A binder to this site on the DUF2141 domain-containing protein from Novosphingobium had to reconcile different kinds of chemistry. The strands presented small aliphatic side chains interspersed with carboxylates, while the adjoining loops offered glycine, asparagine, proline and exposed peptide backbone. On such a surface, covering the nonpolar atoms risks stripping water from polar neighbours that then need new partners.

The target had this sequence: MHRLAALLLTPLLLGAASPGKPVVVAVSGIGAAKGIVHVDICPAKQFTREDCPWAAEAVAHAGTTTVTVPDVPPGRYAAQAYWDANGNGKADRNFIGMPLELVGFSNDVQVKLSRPKFAAAAFDHGTAPTRITFAVRKIP

The starting binder was a 116-residue nanobody: QVQLVESGGGLVRTGGSLRLSCAASGSIGSNNRMKWYRQAPGLQREWIATILSSGDTVYASSVEGRFTGSRENEETVYLYLNNLEPEDTAVYYCEVVLLNPKESYWGQGTQVTVSS

In silico complex, binder last:
Amino acid sequence: MHRLAALLLTPLLLGAASPGKPVVVAVSGIGAAKGIVHVDICPAKQFTREDCPWAAEAVAHAGTTTVTVPDVPPGRYAAQAYWDANGNGKADRNFIGMPLELVGFSNDVQVKLSRPKFAAAAFDHGTAPTRITFAVRKIP
Amino acid sequence: QVQLVESGGGLVRTGGSLRLSCAASGSIGSNNRMKWYRQAPGLQREWIATILSSGDTVYASSVEGRFTGSRENEETVYLYLNNLEPEDTAVYYCEVVLLNPKESYWGQGTQVTVSS
Repeated sequence: MHRLAALLLTPLLLGAASPGKPVVVAVSGIGAAKGIVHVDICPAKQFTREDCPWAAEAVAHAGTTTVTVPDVPPGRYAAQAYWDANGNGKADRNFIGMPLELVGFSNDVQVKLSRPKFAAAAFDHGTAPTRITFAVRKIP
Repeated sequence: QVQLVESGGGLVRTGGSLRLSCAASGSIGSNNRMKWYRQAPGLQREWIATILSSGDTVYASSVEGRFTGSRENEETVYLYLNNLEPEDTAVYYCEVVLLNPKESYWGQGTQVTVSS
């Protein structure tokens, strides 16, 4: 009578994450060397939302601004970018919830009457740095 | 829960300088930006500077050339106020914006008073 119950202590994984590599994003269409360029790297469920898990920012350079998003684990993502020309960190939004500043999406997906589709903007990120390029544009 | 504390305000003469500090409680990670605002009595809060995670800073035109932002580390930034004028009299506020998920927190403010 009475089996000894082995207490299985599951260790709490603290700070142990898969090695992430940067996603280096060249954002074109920047009209002036002022303000900030913001980039999000988004899984499908967060694409076009404000809660993407990885983000970075850089001071804008006219023409093309490179933003490096560090420590992105392997996965399938879409990127979204906007240019905040005044640098105050506010983004006004249009009728589909996208910023009114110039915006862009990976694979140069353009927005017309609806949010861009994840599948159209998607890229694979592996165990090496990923380099992508796309432009920001005004959204109609 | 993040708490921000601004410090370094005080009374200075026209042409004087101050260094403001903004420090977050505990670790908030590298993925943030910190912003400085000011509010004079009876006026709306005015954005004056944004300090990126890299330490790069952008300024409102009203303070560019006189104010300098810097980042000490992930939790602490400074704002150097130079060539102060009576019009710079305000409560100066810091906001931290975490980038994922996006959340913001405000400090209580520090008073800067510039006398003639």

All structures and binding effects described here were model predictions, and experiments might show otherwise. Residues were numbered sequentially along each chain, with no antibody numbering scheme. Each trial made one mutation in the best design so far, called the template.

In the starting complex, the binder's CDR2 lay across target I36 and V59, and framework residue W47 rested on the target loop from N86 to N88. CDR1 supplied polar contacts, and CDR3 reached target P53 and E57.

The first trial made D56E in CDR2, where the aspartate lay against target V59. Once the mutation was made, the predicted interaction with the target was preserved, and the template stayed as it was. The glutamate touched the same valine, so its extra methylene apparently added little.

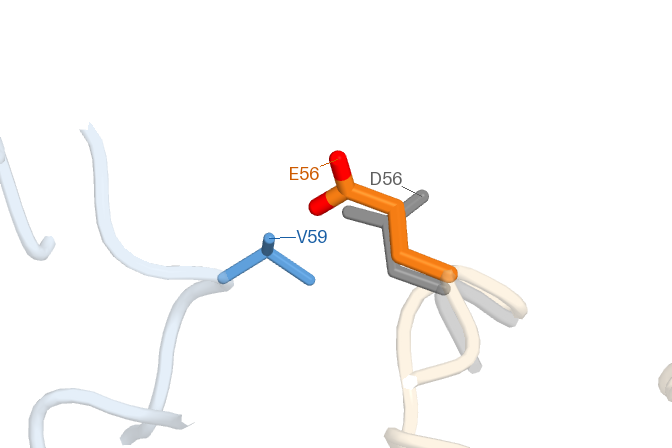
The D56E mutation beside target V59, with the old side chain in gray, the new one in orange and the target residue in blue. Here and below, any dashes link polar atoms that lie close in one sampled model; a bond that most other predictions lack is treated as absent in the text.

K102R changed a CDR3 lysine that only grazed target H38, D40 and E50. The modeled complex suggested no real change in binding, and the mutation was not kept. The arginine formed a hydrogen bond to target H38 and a salt bridge to D40, while binder V58 parted from target G87. The cost of desolvating the charged groups may have offset the new bonds.

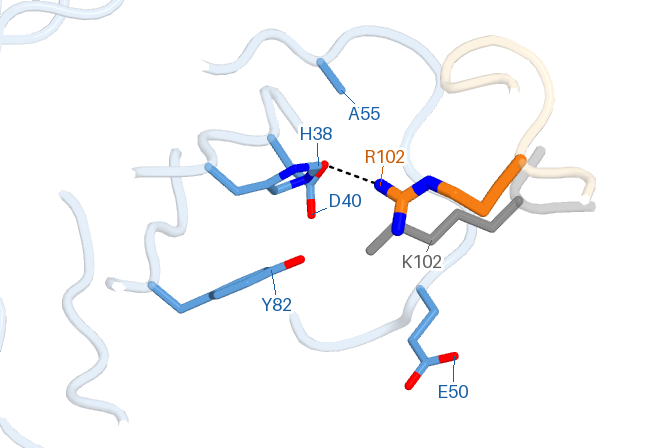
K102R with target H38, D40, E50, A55 and Y82.

T50K replaced a CDR2 threonine that touched target I36 and hydrogen-bonded to the backbone of G87. Carrying it, the binder was expected to attach less firmly, so threonine stayed. The lysine still met target I36 and gained a salt bridge to E57, but the bond to G87 disappeared, as did one between binder K35 and target N88. The ion pair, along with new contacts at binder N31 and L99, probably failed to repay this loosening from the loop.

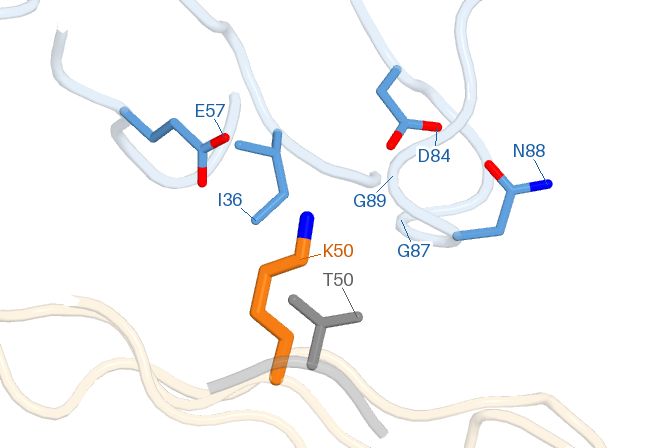
T50K with target I36, E57, D84 and G87 to N88 and G89.

L52F altered the CDR2 leucine that nestled against target I36, E57, A58 and V59. The mutation severely compromised predicted affinity and was discarded. The phenylalanine touched target I36 and G87 but left the strand from E57 to V59, and binder T50 and V58 both lost contact with target I36. A rigid, flat ring seemed unable to fill the leucine's place without disturbing its neighbours.

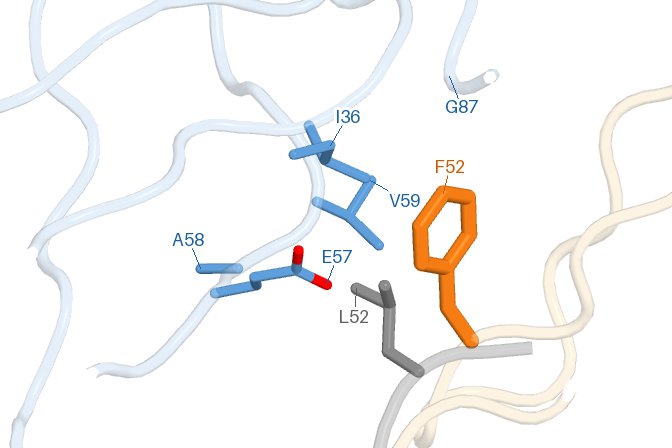
L52F with target I36, E57, A58, V59 and G87.

L52W put tryptophan in place of that same leucine, between target I36 and V59. With this mutation made, the predicted interaction was greatly undermined, and leucine was retained. No reliable binding geometry emerged, so new contacts could not be assigned. Taken with phenylalanine, the result suggested too little room for an aromatic ring.

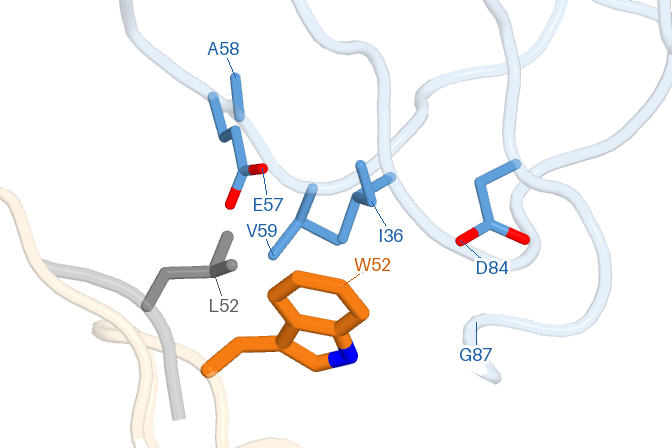
L52W with target I36, E57 to V59, D84 and G87.

L99G removed a CDR3 side chain that leaned on target E57. The model indicated binding much like that of the template, which was kept. The glycine formed a backbone-to-backbone hydrogen bond with target A55. Binder K102 also bonded to the backbone of target E50 and P53, and binder N31 reached target P70. These adjustments may have compensated for the missing side chain.

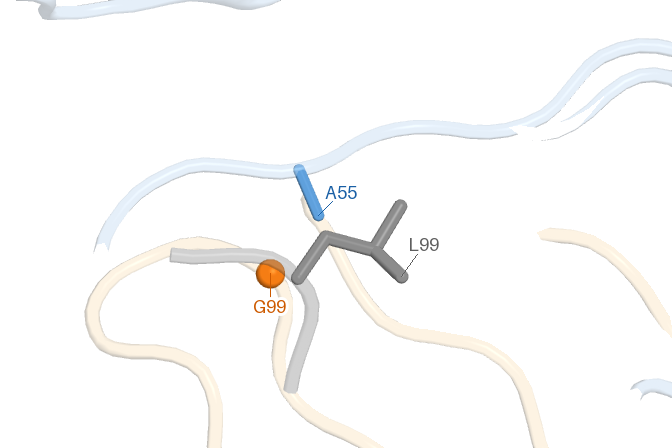
L99G near target A55, with the old binder laid onto the new pose.

L99Y instead enlarged the leucine that touched target E57. This binder was predicted to attach with about equal firmness, and the template was unchanged. The tyrosine lay against target A55 and hydrogen-bonded to E57, while binder L52 lost target I36 and binder V58 lost target G87. Since glycine, leucine and tyrosine fared alike, side-chain size at position 99 appeared to matter little.

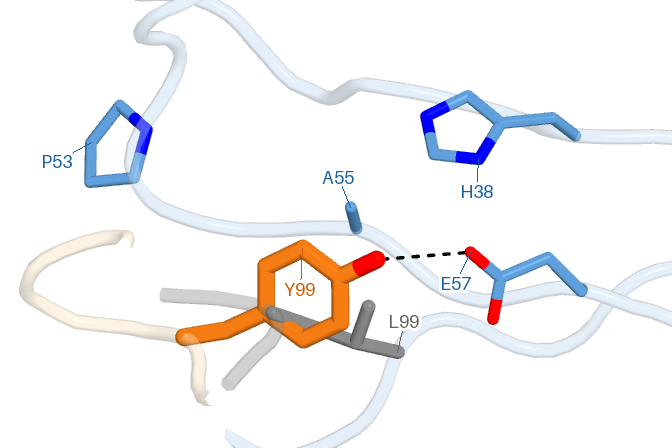
L99Y with target H38, P53, A55 and E57, the old binder superposed on the new pose.

V58Y changed a CDR2 valine seated against target G35, I36 and G87. The mutation reduced computed affinity and was dropped. The tyrosine kept those partners and added a hydrogen bond to the backbone of target G35, and CDR3 gained backbone bonds too. However, binder T50 separated from target I36, and binder L52 from target A58. The larger ring may have spoiled the close fit of CDR2.

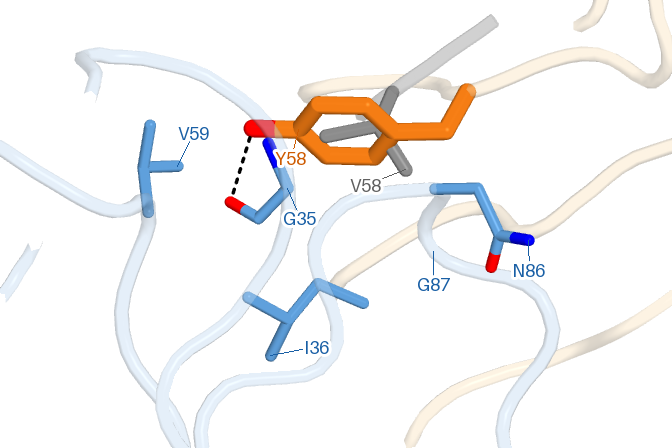
V58Y with target G35, I36, V59, N86 and G87.

V58S substituted a small polar residue for the same valine over target G35, I36 and G87. The modeled complex pointed to looser binding than the template's, so valine remained. The serine made only glancing contact with target I36, N86 and G87. Position 58 thus seemed to need enough nonpolar bulk to cover the isoleucine without crowding the surrounding residues.

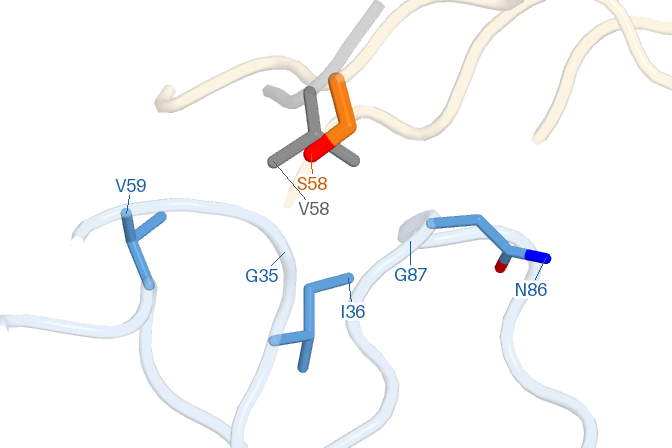
V58S with target G35, I36, V59, N86 and G87.

N100E replaced a CDR3 asparagine that rested on target P53 and hydrogen-bonded to its backbone. With glutamate, the binder was expected to hold about as firmly, and the mutation was not adopted. The new residue touched target P53 and W54 and bonded to the backbone of A55. Trading one backbone partner for another was plausibly an even exchange.

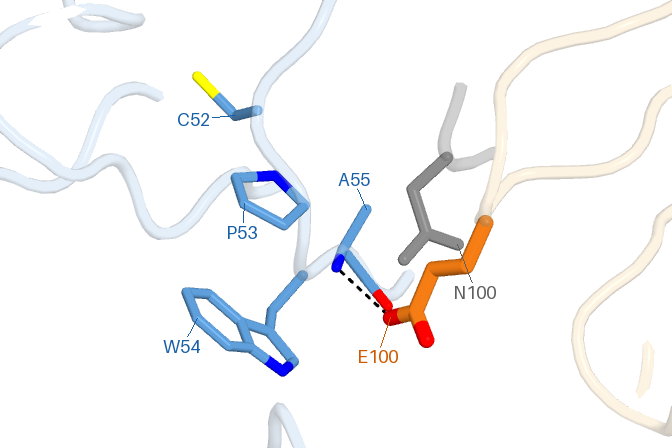
N100E with target C52, P53, W54 and A55.

R33N shortened the CDR1 arginine that lay along target E57 and formed a salt bridge with it. The mutation spared predicted affinity, and the template kept its arginine. The asparagine hydrogen-bonded to target E57, while contacts elsewhere were both gained and lost. A neutral donor was apparently an adequate partner for this carboxylate.

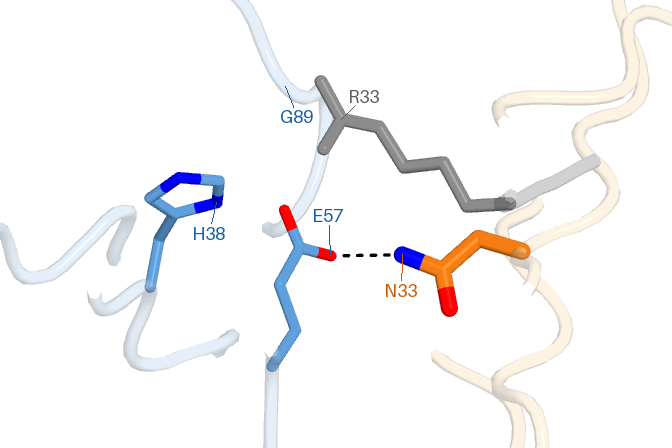
R33N with target H38, E57 and G89.

N31Q lengthened a CDR1 asparagine that scarcely reached target A55. After the mutation, the computed interaction remained comparable, and the template stood. The glutamine met target P70, and binder L99 gained target H38 and A56, while binder R33 no longer lay closely against target E57. These shifts seemed to amount to little overall.

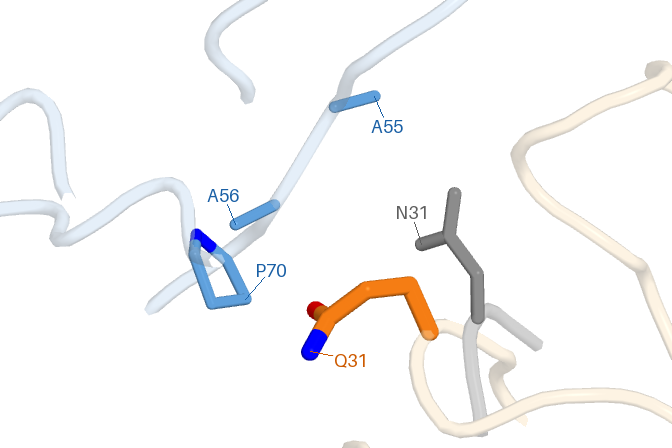
N31Q with target A55, A56 and P70.

K35Q replaced the CDR1 lysine that hydrogen-bonded to the backbone of target N88. The modeled complex suggested tighter binding, and this design became the template. The glutamine only brushed target G87, N88 and G89, so new contacts did not explain the gain. One possibility was that holding a charged amine against this loop, which also carried target K90, had cost more than its hydrogen bond returned.

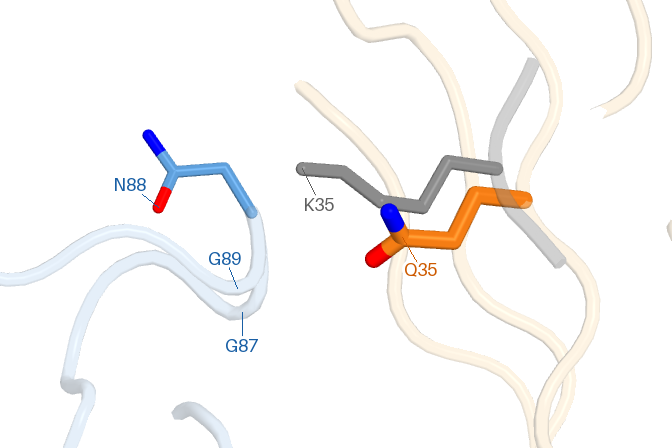
K35Q with target G87, N88 and G89.

On the template carrying K35Q, L52E introduced a carboxylate where leucine contacted target I36, E57, A58 and V59. The resulting binder was predicted to attach far less firmly and was set aside. The glutamate still touched target I36 and V59 but brought its negative charge close to E57. Repulsion and partial burial of the charge were likely causes, suggesting that position 52 depended on leucine's nonpolar character as well as its shape.

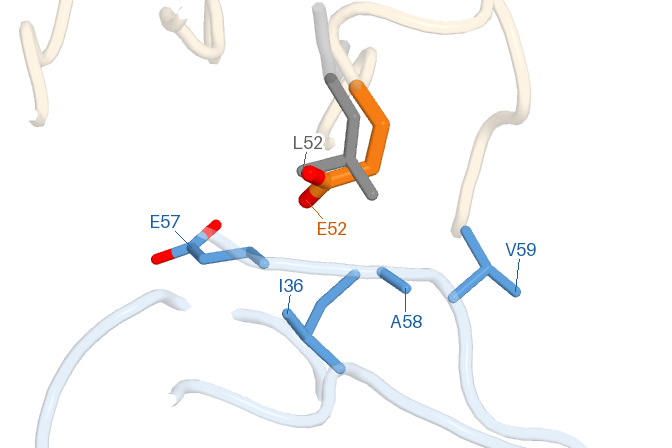
L52E with target I36, E57, A58 and V59.

N100Y changed the CDR3 asparagine, which in this template bonded to the backbone of target P53 and touched W54. The mutation greatly boosted predicted affinity and joined K35Q in the template. The tyrosine spread across target D51, C52 and P53. Binder K102 gained a backbone hydrogen bond to target D51, binder L99 reached target H38, and binder V58 reached target V59. Aromatic rings pair well with proline and flat peptide groups, so tyrosine probably covered this loop in a way that neither asparagine nor glutamate could.

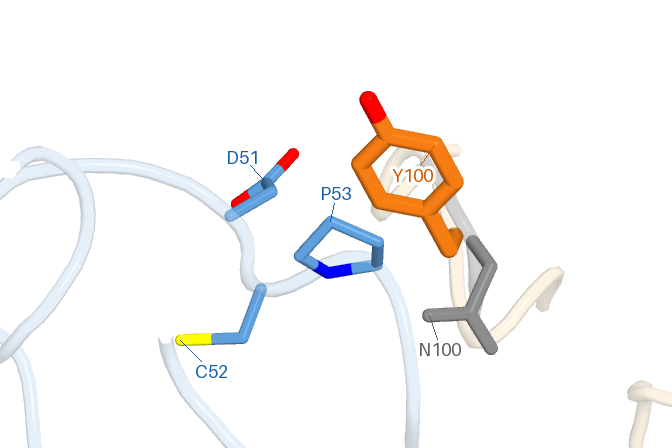
N100Y with target D51, C52 and P53, the old binder overlaid on the new pose.

R33Y then exchanged the CDR1 arginine, still salt-bridged to target E57, for an aromatic residue. Once it was made, the predicted interaction was weakened, and arginine was retained. The tyrosine lay against target E57 without a polar bond to it. Binder N31 also lost its hydrogen bond to target A55, and binder K102 its salt bridge to target D40. Given that asparagine had been tolerated in the earlier template, the likely fault was the lack of a well-placed donor, perhaps compounded by the ring's bulk.

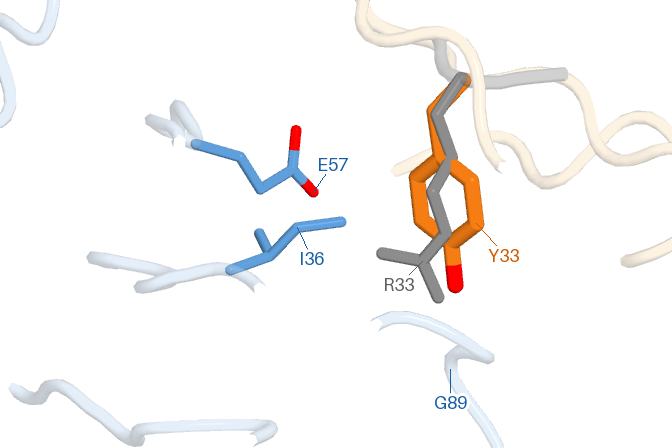
R33Y with target I36, E57 and G89.

Q35H altered the CDR1 glutamine that skimmed target G87, N88 and G89. The mutation left computed affinity about the same and was not carried forward. The histidine settled against target N88 with no evident benefit. Because histidine is mostly uncharged at neutral pH, the result fitted the idea that shedding lysine's charge had mattered more than contact with the loop.

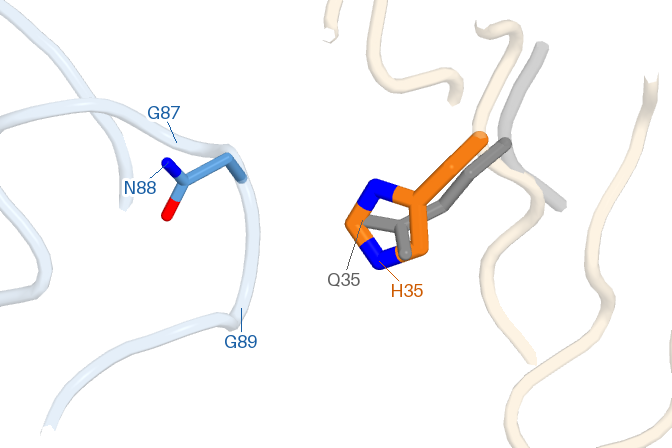
Q35H with target G87, N88 and G89.

The best design overall carried K35Q and N100Y. It was predicted to bind far better than the starting nanobody, and its interface was modeled with confidence.

Its sequence was: QVQLVESGGGLVRTGGSLRLSCAASGSIGSNNRMQWYRQAPGLQREWIATILSSGDTVYASSVEGRFTGSRENEETVYLYLNNLEPEDTAVYYCEVVLLYPKESYWGQGTQVTVSS

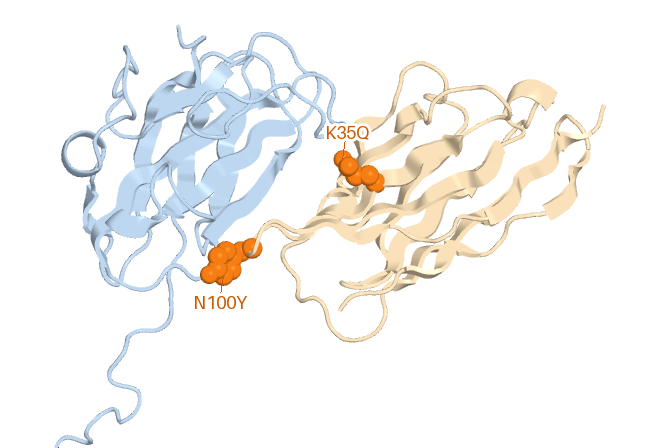
The final complex, with the target in pale blue, the binder in pale orange and the side chains changed by K35Q and N100Y as orange spheres.

The predictions favored a binder that covered target I36 and V59 with closely fitting aliphatic side chains, leucine at position 52 and valine at 58, and laid a tyrosine at 100 across target D51 to P53. Facing the target loop around G87, they preferred threonine to lysine at binder position 50, and glutamine or histidine to lysine at 35. Binder W47 also covered that loop, although it was never varied. Position 33 was best served by a hydrogen-bond donor to target E57, either arginine or, in the starting background, asparagine. Binder positions 31, 56, 99 and 102 tolerated the substitutions tried. The predictions argued most strongly against an aromatic ring or a negative charge at 52, and also against tyrosine at 33, tyrosine or serine at 58, and polar bonds gained at the expense of the existing CDR2 fit.